Designing a nanobody against a phage tail assembly protein

The target was a phage tail assembly protein from bacteria, and the sequence used may represent a single domain of it. The site was a mostly helical surface with a mix of charged, polar and hydrophobic side chains. The binder was a 118-residue nanobody (VHH). Every structure and outcome here reflects how a structure prediction model saw the interface, and none was measured in a laboratory.

Target sequence: MEKITLEYPVEIDGQNYGELSMRRPVLRDMLIAEQKGGSDLKKESVTFSNLCEVTPEIIQALDMKDYKKLQAVYSGFLS

Starting nanobody: QVQLVESGGGLVQAGGSLRLSCAASRSWILIKNMGWYRQAPGKQRELVADISLDGSTNYADSVKGRFTIARDNAKNTAYLQMNSLKPEDTAVYYCNAEIVTLIRRELWGQGTQVTVSS

This is the structural model for those sequences.
């Protein structure tokens, strides 16, 4: 798992998130994303919620600077 | 669908300058690498320059010192400044980008003609 420190923490339902942890993706994660469909952005963000083991609401509330950190970590898994 | 939008080519006299631009059609997408390849008639496509997300650059020997590549990450746009142009720089220039949207993908622009007259 890789840790991502949030520059702009998220608070949802009284819970404060200052850090996320992302597991490495496996092929099943890609198959699930394709089955769900939707835009590329929706597929990516839902996949990140699964990889970080949080609800999609948490990912949707991220500052884009922090969202791009998730993208960078994810991309690193594929290199 | 994410596309690369190219501009800036044309006809110029030897010793002149041109600036190419290449922008991704979506700002939210992560672009790992951006750059240009060129292909003259009857020749193989060759790397001209590329730039990584962290700003590291790579240039073909034939263009070092004359061409400069830069990127604006906020706009997902790369620029190729081409100075001291020579007739041998005449080619179609293709923007290329490596993107990651769940899988790694490579995108190509449609190509921009650059013609350097003597």
């Amino acid at each position: 798992m890789e840790k991502i420190t949030l520059e702009y923490p998220v608070e949802i339902d009284g819970q404060n998130y200052g850090e996320l942890s992302m597991r490495r993706p496996v092929l099943r994660d890609m198959l699930i994303a394709e089955q769900k469909g939707g835009s590329d952005l929706k597929k990516e963000s839902v996949t990140f919620s699964n990889l970080c083991e949080v609800t999609p609401e948490i990912i949707q509330a991220l500052d884009m600077k922090d969202y791009k950190k998730l993208q960078a970590v994810y991309s690193g898994f594929l290199s | 669908q994410v596309q690369l939008v190219e501009s800036g080519g044309g006809l110029v006299q030897a010793g002149g300058s041109l600036r190419l631009s290449c922008a991704a059609s979506r700002s939210w997408i992560l672009i790992k690498n951006m750059g240009w390849y060129r292909q003259a008639p009857g020749k193989q496509r060759e790397l001209v320059a590329d730039i990584s997300l962290d700003g590291s650059t790579n240039y073909a020997d034939s263009v070092k010192g004359r061409f400069t590549i830069a990127r604006d990450n906020a706009k997902n746009t790369a620029y190729l400044q081409m100075n001291s142009l020579k007739p041998e720089d005449t080619a179609v220039y293709y923007c290329n980008a490596e993107i990651v949207t769940l899988i790694r993908r490579e995108l190509w622009g449609q190509g921009t003609q650059v013609t350097v007259s003597s």

Residues are numbered sequentially along each chain, not by an antibody scheme. In the starting nanobody's CDR1 loop, S27 made a backbone hydrogen bond to target K68, and W28 lay against target D40 and L41 while its backbone bonded to Q71. Binder L30 also rested on target Q71, and binder K32 hydrogen-bonded to target S75. In CDR3, V100 touched target Y74 and S75, and R105 formed a salt bridge with target D40. Binder L102 sat among target K43, E44, T47 and Y74, with a backbone hydrogen bond to Y74.

Each variant was made from, and compared with, the working design, meaning the best one up to that point.

1. K32E in CDR1 raised computed binding and became the working design. Glutamate kept the hydrogen bond that lysine had made to target S75, and binder R104 gained hydrogen bonds to that serine, including one to its backbone. Replacing a positive charge with a negative one may have helped the arginine settle nearby.

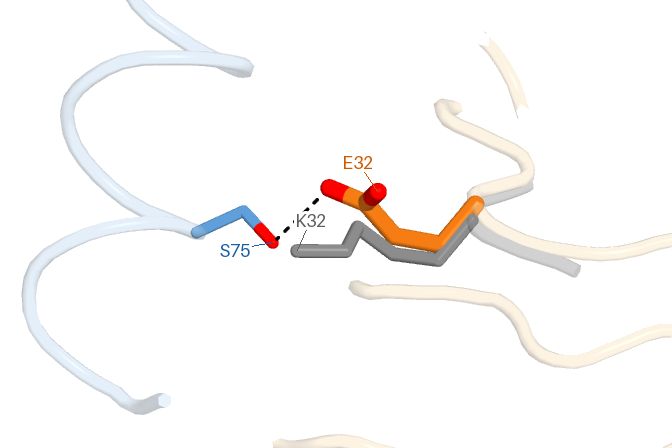
K32E beside target S75, with the old side chain gray, the new one orange and the target blue. In every panel, a dashed line is a polar contact in that particular model; the text goes by what most predictions agree on, which may be fewer bonds.

2. With R104M in CDR3, computed binding went down. Methionine made no lasting contact in place of arginine's hydrogen bonds to target S75, and binder V100 lost its contact with that serine too. Methionine is long but cannot donate side-chain hydrogen bonds, so length alone seemed insufficient.

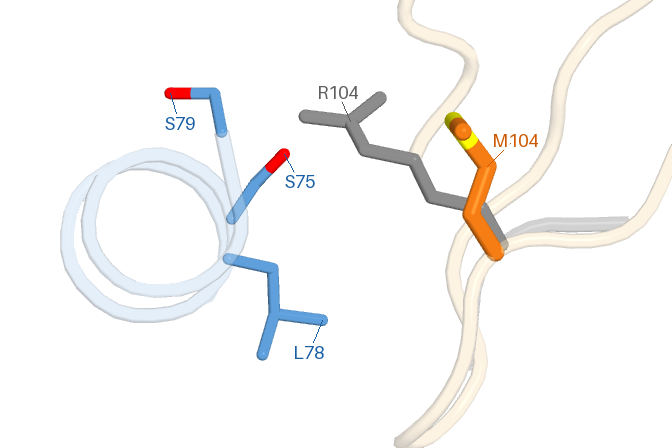
R104M with target S75, L78 and S79.

3. The pair L30F in CDR1 and L102K in CDR3 was far inferior by the score. The model could not place this binder reliably. One substitution enlarged the residue on target Q71, while the other put a positive charge near target K43. Either could have been responsible.

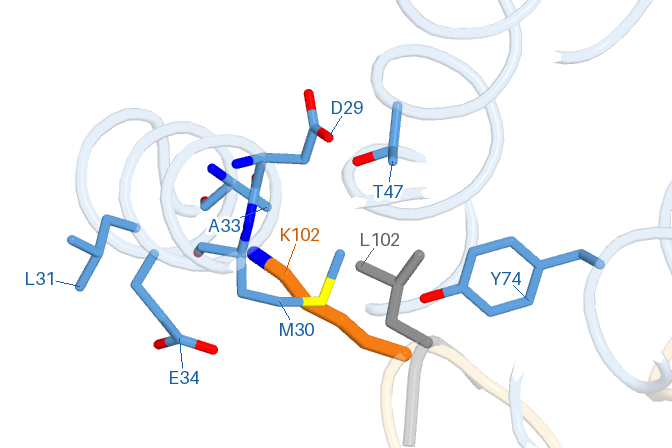
L102K, laid onto the earlier design's pose, with target residues including M30, A33, T47 and Y74.

4. L102N made the nanobody less likely to bind, by the model, and left its position uncertain. Leucine had nestled against target K43, E44, T47 and Y74. Asparagine is similar in size but polar, and probably suited the ring and the carbon portions of those side chains less well.

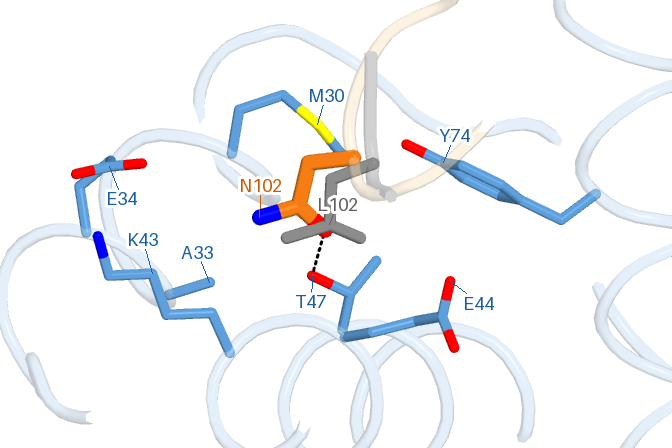
L102N among target residues including K43, E44, T47 and Y74.

5. Computed binding fell sharply with L102A, again without a dependable pose. Alanine is nonpolar but too short to span the target residues that leucine had touched. Together with the asparagine result, this suggested that the position needed both bulk and hydrophobic character.

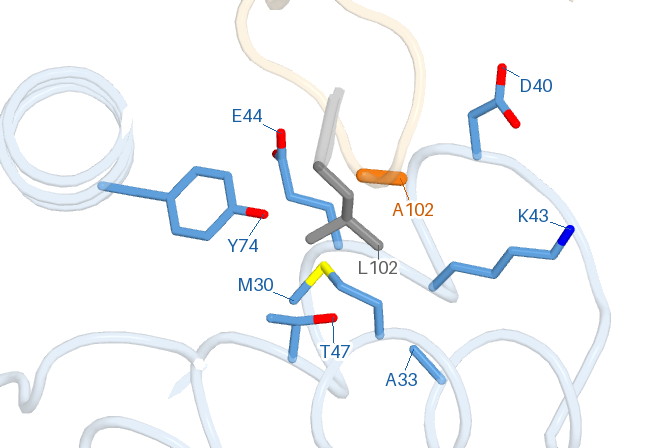
L102A with target residues including M30, K43, T47 and Y74.

6. R104E was far inferior by the score, and no binding arrangement emerged with confidence. Glutamate cannot donate the hydrogen bonds that arginine had offered target S75. Its negative charge may also have been unwelcome near binder E32.

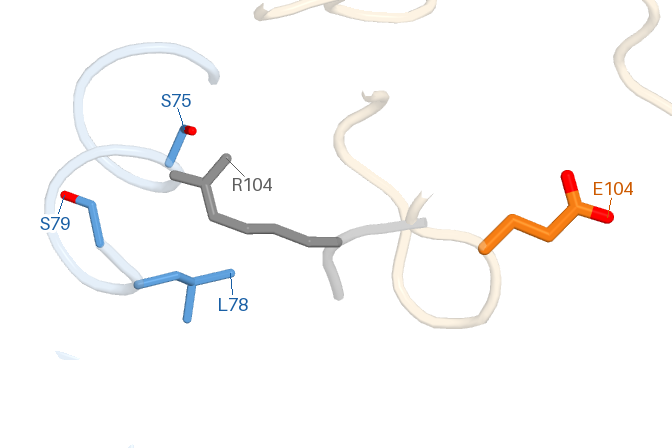
R104E, laid onto the earlier design's pose, with target S75, L78 and S79.

7. By the model, R104A left the binder less likely to bind. Alanine had no persistent contact with the target, so arginine's bonds to target S75 went unreplaced. The drop was milder than with glutamate, consistent with an opposite charge costing more than a missing one.

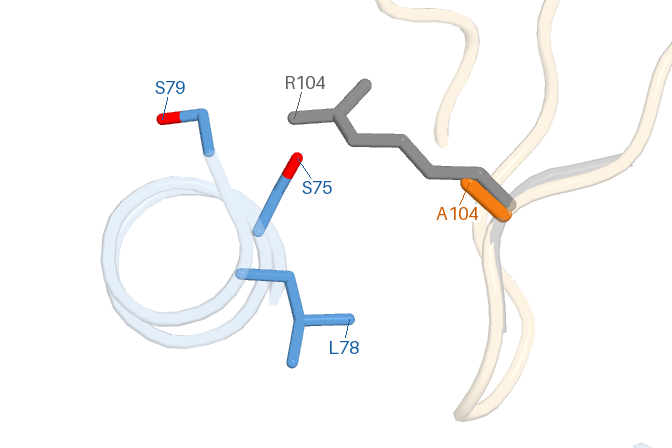
R104A near target S75, L78 and S79.

8. R105K in CDR3 left computed binding about the same, and the working design kept its arginine. Lysine preserved the charge but did not hold the salt bridge to target D40. That bridge apparently contributed little, as is common for ion pairs exposed to water.

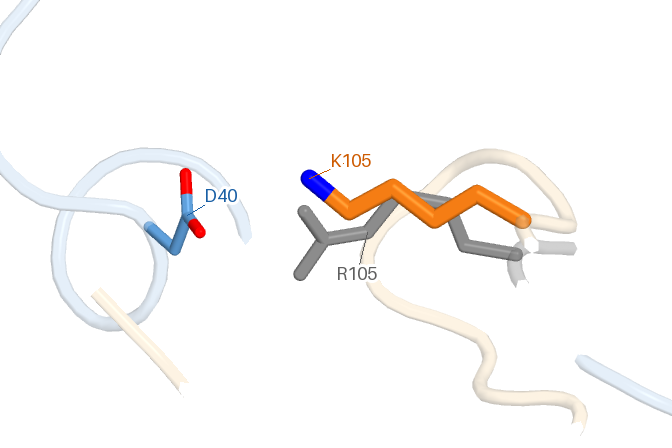
R105K and target D40.

9. Combining W28F in CDR1 with E98G in CDR3 sent computed binding steeply down. The model found no trustworthy pose. Phenylalanine offered a smaller ring than the tryptophan that had covered target D40 and L41. Binder E98 had made no regular target contact, but glycine could have loosened its loop. The two effects could not be separated.

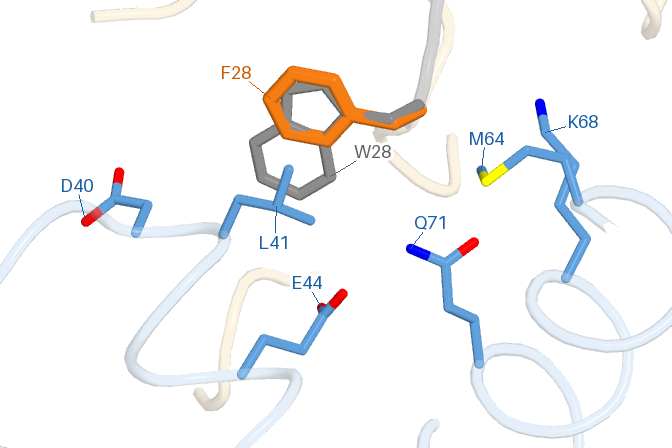
W28F with target residues including D40, L41, K68 and Q71.

10. I31F in CDR1 together with R105K made binding much less likely, by the model, and the pose became unreliable. Since R105K alone had been neutral, suspicion fell on I31F or on the combination. Binder I31 had not been in steady contact with the target, so a bulky ring there may have disturbed the loop itself.

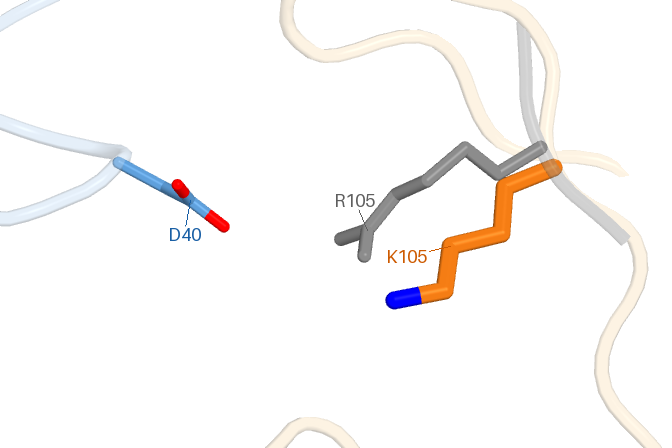
R105K from the double variant, with target D40.

11. S27R in CDR1 was about level by the score and was not kept. The backbone hydrogen bond to target K68 survived, and binder I29 gained another to the same lysine. Position 27 seemed to work through its main chain, which serine and arginine supply equally.

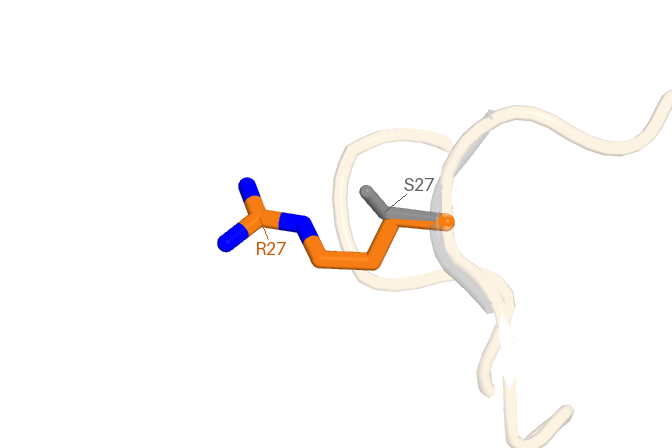
S27R, with no target residue close enough to be drawn.

12. With L30H in CDR1, computed binding went up greatly, and this variant became the working design. Leucine had touched only target Q71, whereas histidine lay against Q71, A72 and S75. A flat ring with polar nitrogens plausibly suited this stretch of helix, where a small alanine sits between polar neighbors.

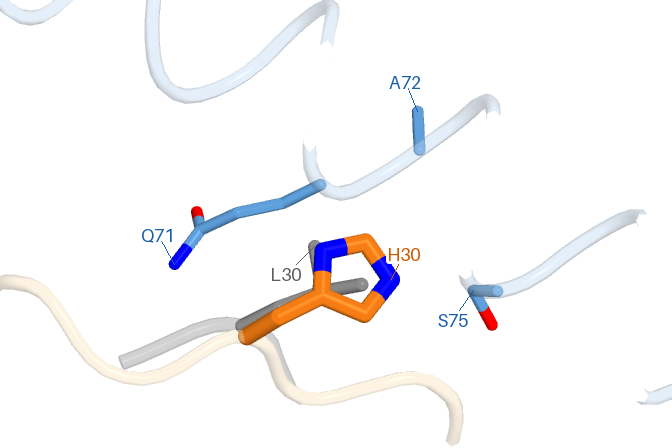
L30H against target Q71, A72 and S75.

13. I29Y in CDR1 was neither more nor less likely to bind, by the model, and was not carried forward. Isoleucine had only grazed target K68 and Q71, while tyrosine leaned on target D40 and hydrogen-bonded to it. Binder T101 also reached D40, but binder L102 gave up packing with target E44 and Y74 as it gained A33. The gains and losses may have canceled.

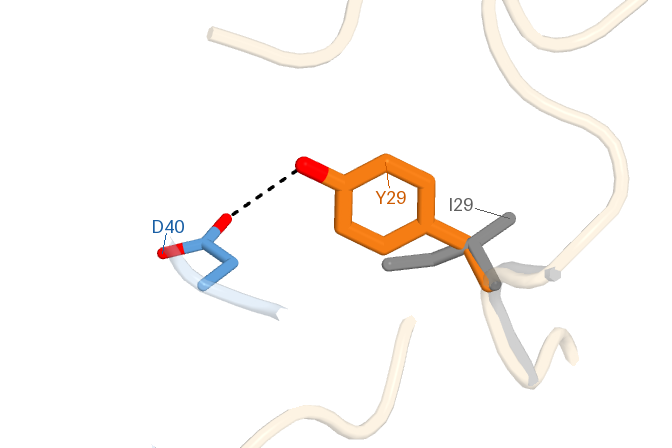
I29Y beside target D40.

14. Two CDR3 substitutions, V100M and L102I, gave a variant far inferior by the score. Methionine kept valine's contacts with target Y74 and S75 and added L78. Isoleucine retained target K43, E44 and the backbone bond to Y74, but lost the packing leucine then had with M30, T47 and Y74. Branching closer to the backbone may have fitted poorly, although neither substitution was tested alone.

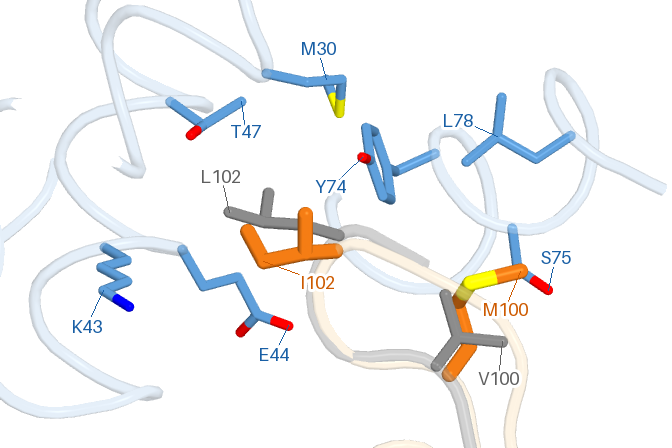
L102I and V100M with target residues including M30, T47, Y74 and L78.

15. Computed binding went up with I29V in CDR1 plus I103W in CDR3, and both entered the working design. Valine, like isoleucine, only brushed target K68 and Q71. At position 103, a faint contact with target L78 gave way to tryptophan resting on target M30. Binder L102 traded its packing on target Y74 for A33. A broad ring on methionine is a plausible source of the gain, but the credit belonged to the pair.

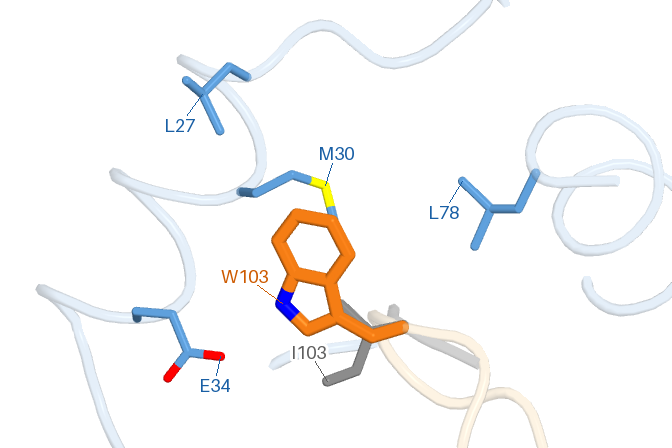
I103W with target L27, M30, E34 and L78.

16. R104G made the nanobody far less likely to bind, by the model. The hydrogen bond to the backbone of target S75 disappeared, and the loop's contacts shifted. Binder V100 moved from target Y74 to L78, binder T101 picked up target E44 and Y74, and binder L102 lost target A33. Glycine probably removed an anchor while adding flexibility, and the new contacts did not compensate.

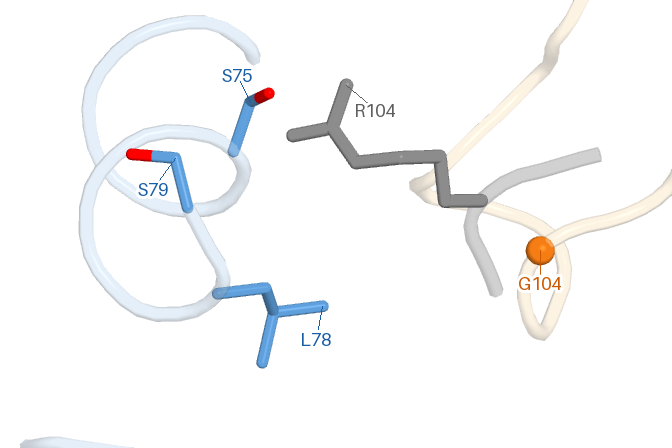
R104G with target S75, L78 and S79.

The best design overall was variant 15, carrying I29V, L30H, K32E and I103W. It was far superior to the starting nanobody by the score, and its interface was predicted with confidence.

Final nanobody: QVQLVESGGGLVQAGGSLRLSCAASRSWVHIENMGWYRQAPGKQRELVADISLDGSTNYADSVKGRFTIARDNAKNTAYLQMNSLKPEDTAVYYCNAEIVTLWRRELWGQGTQVTVSS

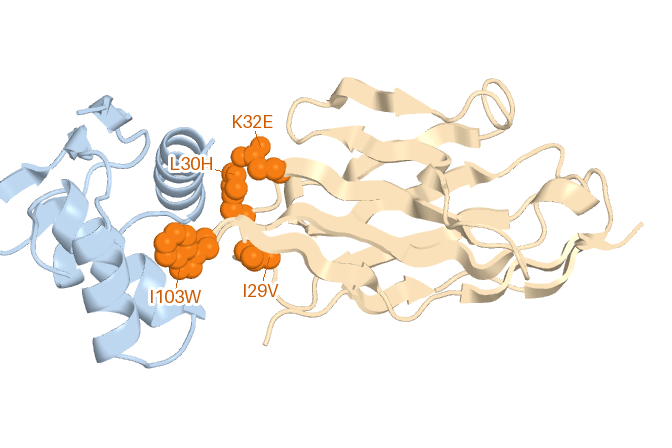
The final complex, with the target pale blue, the binder pale orange and the side chains that differ from the start as orange spheres.

For this target, the predictions favored a binder that engaged the helix bearing Q71, A72, Y74 and S75 with both loops. In CDR1, they preferred histidine at position 30 and glutamate at 32. W28 remained on target D40 and L41, though its replacement was never tested alone. In CDR3, they favored leucine at 102, finally against target M30, A33, K43 and T47, and a hydrogen-bonding arginine at 104 beside target S75. V100 stayed on target Y74 and S75, and tryptophan at 103, introduced with valine at 29, covered target M30. Binder positions 27, 29 and 105 tolerated the single substitutions tried. The predictions argued against small or polar residues at 102 and against replacing R104, especially with glutamate or glycine. Less directly, they cautioned against isoleucine at 102 and a bulky ring at 31.